Mutations in a minibinder against Gar1

The target was the H/ACA RNA-protein complex protein Gar1 from a Candidatus Bathyarchaeota archaeon.

Target sequence: MSSFFYPSFWCRDMSLKKIGQILHSGPGNKAIAKVDAPLNLGATVFDIRKKPIGVVLDVFGPVSSPYVEIEVKGRNPEKLVNYQIFAPSKSRHIKVKGRKK

Starting 90-residue minibinder: SNLVRMKLRLKNGKIIATILEPGKPAIEVEIKSKKEYLDIIKSYKKNGDIEILSISINGKIKDFPVPYDKEQPFEYAEKEFDFLEELLKQ

Backbone model:
């Protein structure tokens, strides 16, 4: 079901990369995720269907095993536990080789 | 093993413990004293292993130079609290 995607007519065609997984819901409509690399504060994170989940509020933990706190917008964080999360390559310190802005 | 992870954070002029128990929602607890934090750690350690998440990555709590030793979490926890308490005074 989550593997289906409409044709390229979507005006929001974004290059999203898997960055981690939500492990916990939290107070104040928040989620905690374990991620592969630190994310910029304010970055938007997406689910596997390219739908927005929310924005990064905080990054903490060891450099080798970082965590992020996400302010969840318009969705129930308890239902997002175990979701894989995705972000544009621009929202990460470790960018894919290519154009820089 | 049931590894509970903890981190102290500064929020709105208060010291908050974020507690991450596998399979459960995150818990946030205001920590008003060092003893209170140590008591929480003791409570969780009685039921399993704990890990205190070291080092802020974004630099808002920079240069906390105490290495984490998983065999001595109480010493780390005391220093973590003292560091954040000092930041609140500034």

All structures and effects on binding were computed, not measured, and may be mistaken.

The first mutant, K24Y with L53F, left the design a weaker predicted binder than the start. Binder loop position 24 kept its backbone hydrogen bond to target H24. On strand 4, F53 lay against target F60, G61 and Y67, as the leucine had, and also reached P62, while binder L20 picked up target F60. These added contacts did not explain the decline. The starting sequence remained the working design.

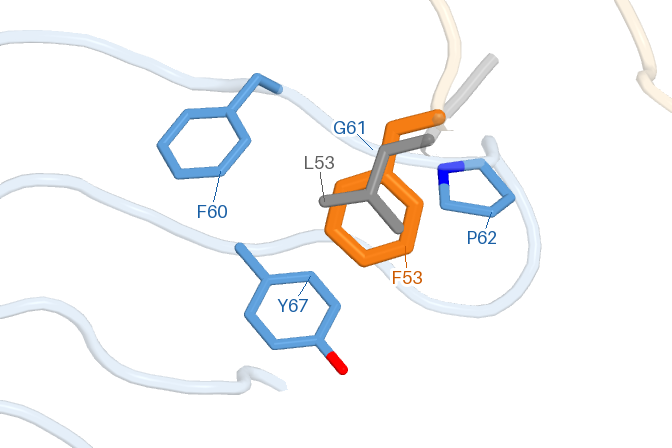
L53F is shown with the old side chain in gray, the new one in orange, and target F60, G61, P62 and Y67 in blue. Only one of the repeated predictions is pictured each time, with dashes for its possible hydrogen bonds; the text counts only contacts that most of the models share.

All told, the R9Y and N58L mutant was predicted to bind much more weakly. On strand 1, binder R9 had formed salt bridges with target D58 and E69, whereas tyrosine found no lasting partner. Binder loop residue 58 grazed target L41 before, and L41 and D58 afterward. The binder shifted, and its S56 gained a hydrogen bond to the backbone of target V59. Either mutation could have been responsible, and neither was kept.

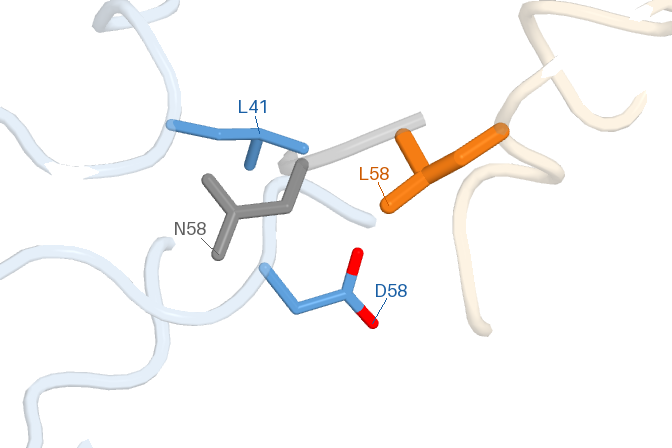
N58L is shown near target L41 and D58, with the old binder laid onto the new pose.

K7R was likely an improvement, according to the prediction. The lysine on binder strand 1 had rested against target F60. Arginine preserved that contact and added salt bridges to target D58 and E69. Its broad, flat guanidinium group probably suited a spot where an aromatic ring lay beside acidic side chains. K7R entered the working design.

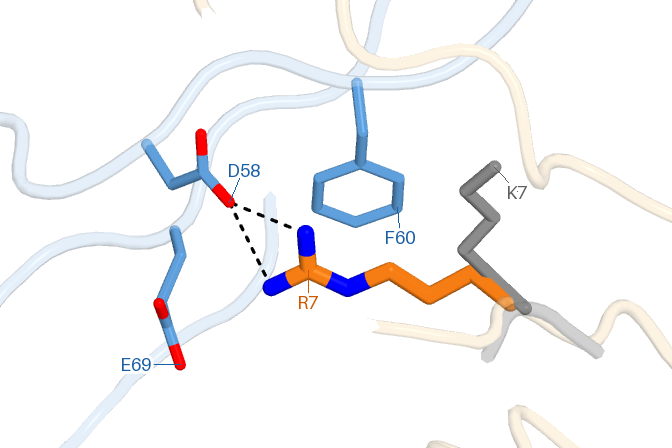
K7R is shown with target D58, F60 and E69.

The R9K and L20Q mutant was a far weaker predicted binder than the working design. Binder R9 had paired with target E69, and L20 on strand 2 had sat against target H24 and I32. The mutant could not be placed reliably on the target, so its contacts were unknown. A polar amide may have been a poor partner for I32, but its effect could not be separated from that of R9K. Both were dropped.

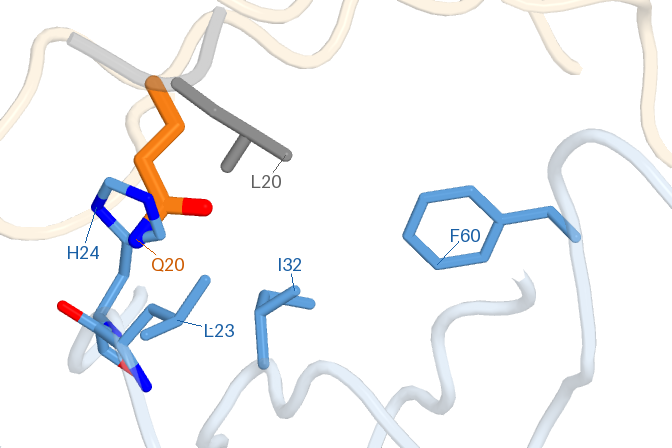
L20Q is laid onto the earlier pose, beside target L23, H24, I32 and F60.

L53V with I55T was expected to weaken the complex. Binder L53 had leaned on target F60 and Y67, while the shorter valine touched F60 and P62 and no longer reached Y67. Binder loop position 55 only brushed target F60 with either side chain. Poorer coverage of the target's aromatic rings was a possible cause, and the working design stayed as it was.

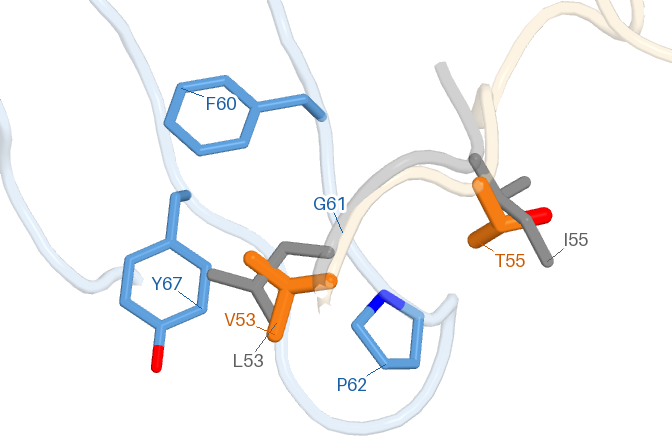
L53V and I55T are shown with target F60, G61, P62 and Y67.

Incorporating L20F sharply reduced predicted affinity. Phenylalanine met target H24 and I32 just as leucine had, and binder K11 was no longer near the like charge of target K30. Neither observation accounted for the loss. Since this was the only mutation, the site may have preferred leucine's smaller, branched shape to a rigid ring. L20 was retained.

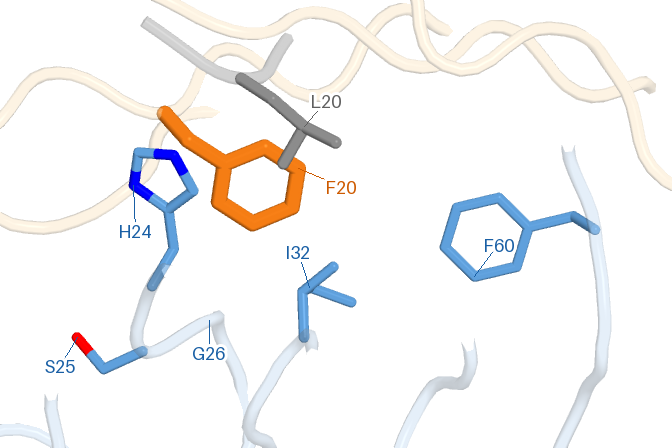
L20F is shown among target H24, S25, G26, I32 and F60.

L3I with F83L left the design a stronger predicted binder. Neither binder position, 3 in a loop or 83 in helix 2, made sustained contact with the target before or after. Elsewhere, binder S54 gained a backbone-to-backbone hydrogen bond with target G61, and binder I61 settled against target V59 and F60. An adjustment within the binder's own fold may have brought those residues into place, though neither mutation could be credited alone. Both were carried forward.

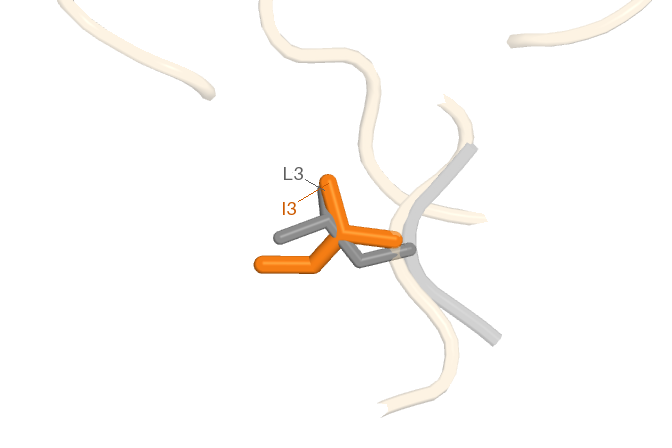
L3I is shown with no target residue close enough to be drawn.

Overall, the R5M and L20Q mutant was computed to bind far more weakly. Binder R5 on strand 1 had lain against target Y67 and hydrogen-bonded to it, while binder L20 had covered target H24 and I32. No dependable bound arrangement emerged for the mutant. Methionine lacked arginine's hydrogen-bond donors, and a repeated loss with L20Q cast suspicion on glutamine without isolating it. Neither was adopted.

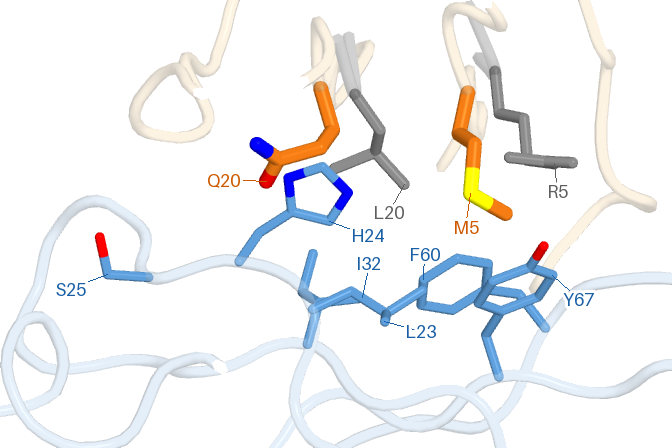
R5M and L20Q are laid onto the earlier pose, near target H24, I32, F60 and Y67.

L53F with S54L was likely a large setback for predicted binding. Binder L53 had contacted target F60, G61 and Y67, and binder S54 had touched G61 and bonded to its backbone. Both new residues lost steady contact. Binder S56 and I61 also let go of the target's V59–F60 stretch, although binder L20 gained F60. Adjacent bulkier side chains may have pried this edge away from the target strand. The pair was discarded.

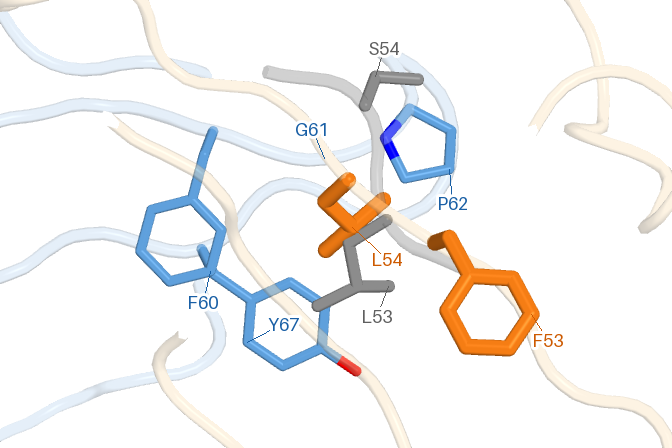
L53F and S54L are shown with target F60, G61, P62 and Y67.

The R9M and P73A mutant was a stronger predicted binder than the working design. Binder R9 gave up its salt bridge to target E69, which methionine only skimmed, and position 73 in helix 2 had no stable target contact in either form. Meanwhile, binder L20 reached target F60 and binder D63 met target P62 and V63, though binder S54 stopped packing against target G61. The salt bridge may have been dispensable because binder R7 already engaged E69. The source of the gain was unresolved, and both mutations joined the working design.

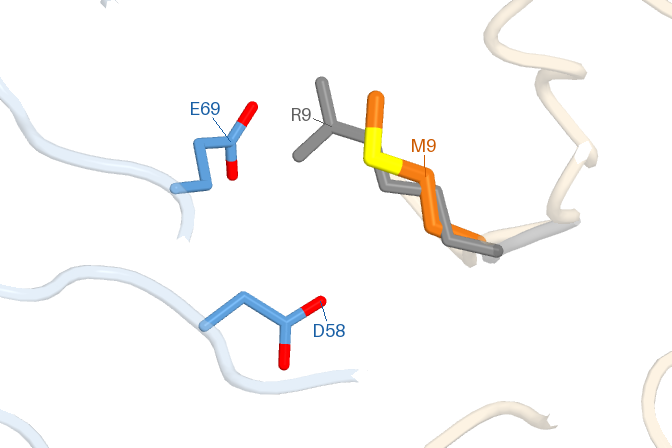
R9M is shown beside target D58 and E69.

P25Q with A26T was expected to weaken the complex greatly. In this binder loop, P25 had scarcely met target S25, whereas glutamine pressed against it and hydrogen-bonded to target E78. Binder T26 kept alanine's backbone pairing with S25 and added contact with target H24. Among other changes, binder E28 left target P27, and binder S54 traded its backbone pairing with target G61 for other contacts there. Losing proline's rigidity might have outweighed the additions. Neither mutation was kept.

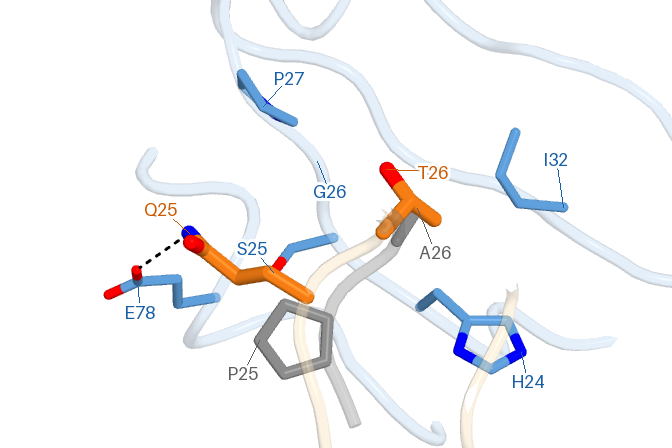
P25Q and A26T are shown with target H24, S25, P27 and E78.

Incorporating R7A and L20S cut predicted affinity steeply. Alanine removed the side chain that had joined binder position 7 to target D58, E69 and F60. Serine put a small polar group where binder L20 had covered target H24, I32 and F60. The mutant had no trustworthy placement, plausibly because charge pairing and nonpolar packing were stripped away together. The working design was unchanged.

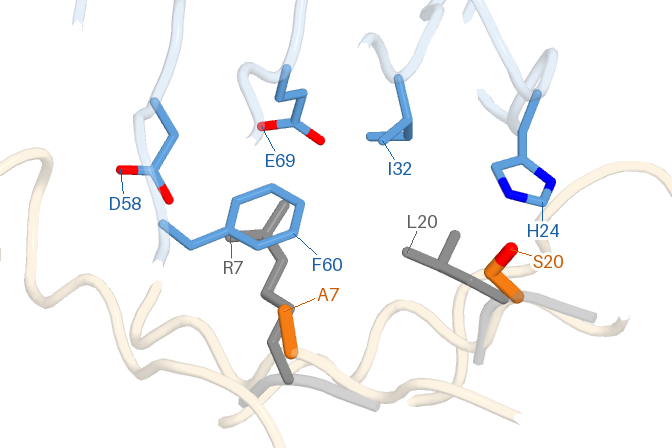
R7A and L20S are laid onto the earlier pose, with target H24, I32, D58, F60 and E69.

R7H with D63W left the design a much weaker predicted binder, with no clear position on the target. Histidine, shorter than arginine and mostly neutral, was unlikely to sustain the salt bridges to target D58 and E69. Binder loop residue D63 had nestled against target P62 and V63 and hydrogen-bonded to the V63 backbone, a role that bulky tryptophan might not have filled. Both mutations were set aside.

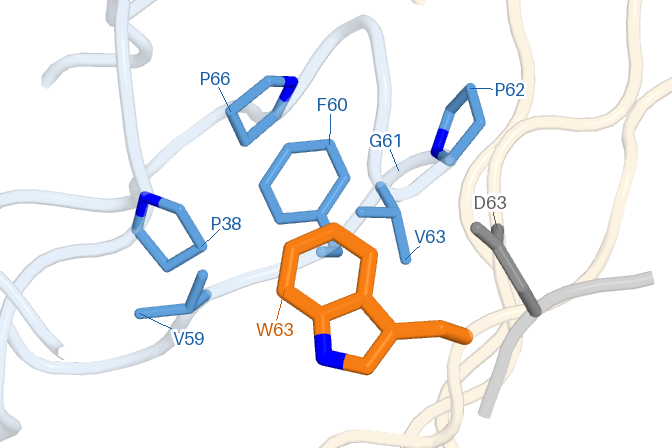
D63W is shown near target P38, P62, V63 and P66.

Taken together, K24N and I61A were modelled as making the design bind far more weakly. Binder position 24 kept its backbone hydrogen bond to target H24. Binder loop residue I61 had spread across target V59, F60, G61 and V63, but alanine held none of them, and binder D63 lost its hold on target P62 and V63. The contacts pointed to the missing hydrophobic side chain as the likelier cause, although I61A was not tested alone. Neither was carried forward.

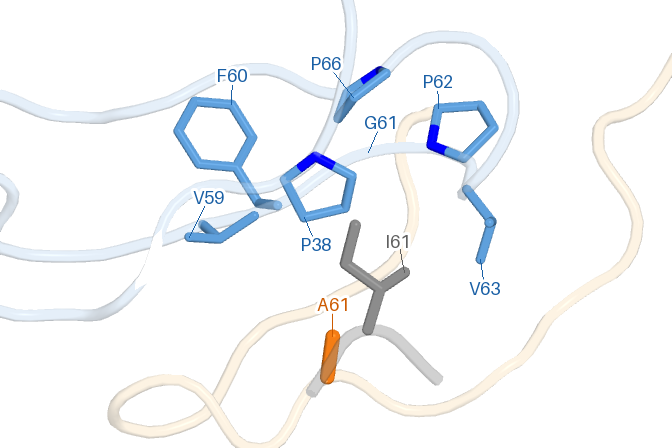
I61A is shown with target V59, F60, G61, P62 and V63.

R7L was likely a major setback in the computed complex, which no longer had a well-defined arrangement. Leucine could in principle have packed against target F60, as binder R7 had, but it could not form salt bridges with target D58 and E69. This single mutation suggested that nonpolar contact was not enough at position 7, and that arginine's charge and reach mattered. R7 stayed.

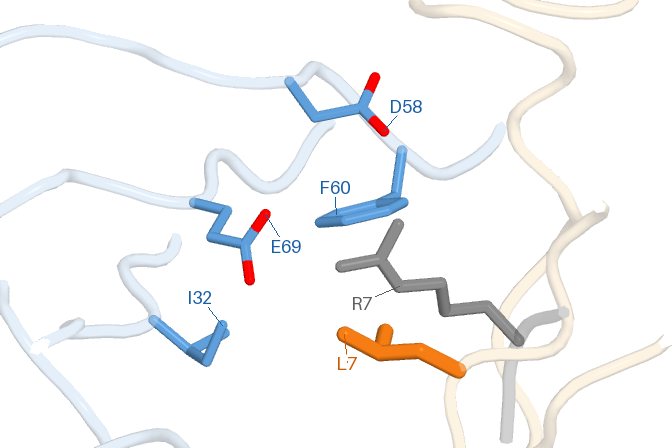
R7L is shown with target I32, D58, F60 and E69.

The K24I and E51H mutant was a far weaker predicted binder than the working design. The backbone hydrogen bond from binder position 24 to target H24 survived, and position 51 on strand 4 lost only a glancing contact with target P62. Around target G61, binder L53 and I61 lost contact, and binder S54 exchanged its backbone pairing for packing and a different hydrogen bond. That rearrangement may have contributed, but it did not clearly explain so large a drop. The pair was not kept.

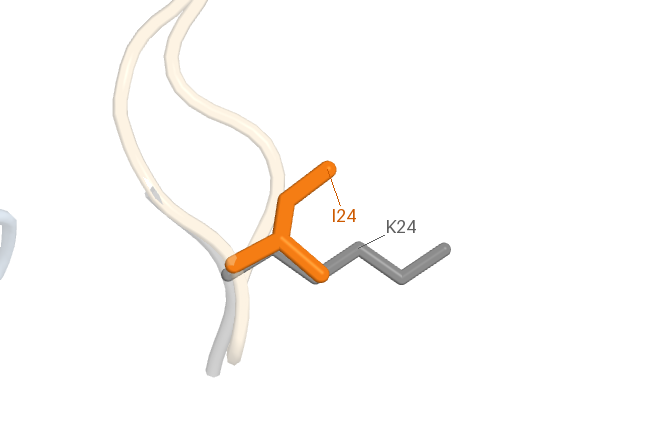
K24I is shown with no target residue near enough to be drawn.

R5V with D63A was expected to weaken the complex substantially. Binder V5 touched target Y67 but could not replace arginine's hydrogen bond, and binder A63 lost the aspartate's contacts with target P62 and V63. The binder moved, bringing its L20 against target Y67, while its S54, S56 and I61 lost links to target G61, V59 and F60, respectively. The polar side chains may have helped hold the binder in register. Both mutations were rejected.

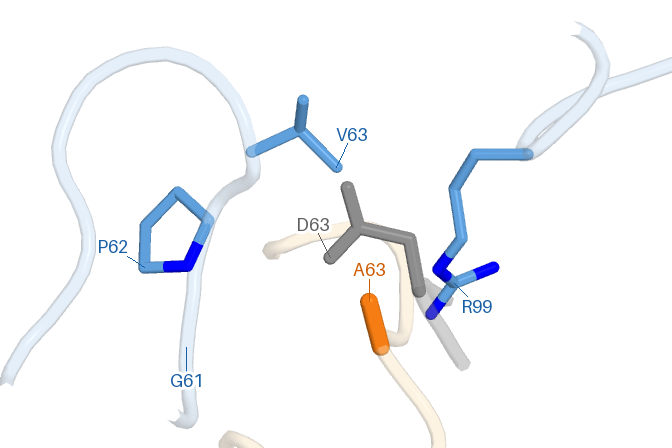
D63A is shown with target G61, P62, V63 and R99.

The best design overall carried L3I, K7R, R9M, P73A and F83L. It was predicted to bind far better than the start, with a confidently modelled interface.

Final sequence: SNIVRMRLMLKNGKIIATILEPGKPAIEVEIKSKKEYLDIIKSYKKNGDIEILSISINGKIKDFPVPYDKEQAFEYAEKEFDLLEELLKQ

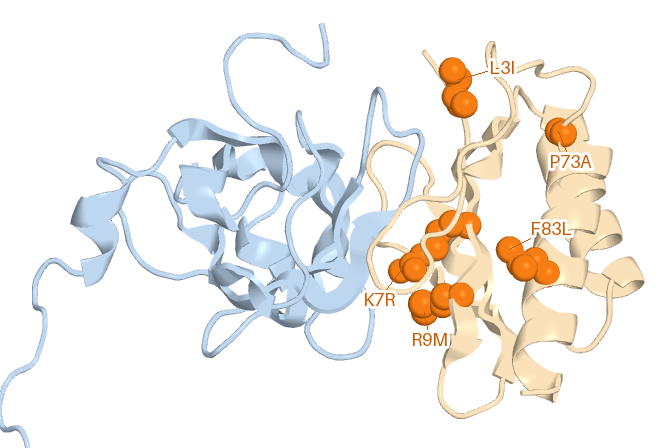
The final complex is shown with the target in pale blue, the binder in pale orange, and the side chains that differ from the start as orange spheres.

The predictions favored a binder that surrounded target F60 and paired with the acidic residues beside it. The clearest preference was for arginine at binder position 7, which touched F60, bridged target D58 and E69, and outperformed both lysine and leucine in single mutations. With R7 present, position 9 did not need a charge. Leucine was favored over phenylalanine at binder position 20, against target H24, I32 and F60.

Paired mutations gave less direct support for aliphatic side chains at binder positions 53 and 61, with leucine against target F60, G61 and Y67 and isoleucine across target V59, F60, G61 and V63. They likewise favored hydrogen-bonding side chains at binder R5, facing target Y67, and binder D63, facing the backbone of target V63. The best design also kept backbone-mediated hydrogen bonds from binder K24, A26, S54 and S56 to target H24, S25, G61 and V59, respectively.

The predictions argued against uncharged replacements at binder position 7, aromatic or polar residues at 20, extra bulk at 53 and 54, and trimming 61 or 63 to alanine. Added contacts alone did not reliably signal better predicted binding, while mutations away from the interface could accompany a better modelled fit.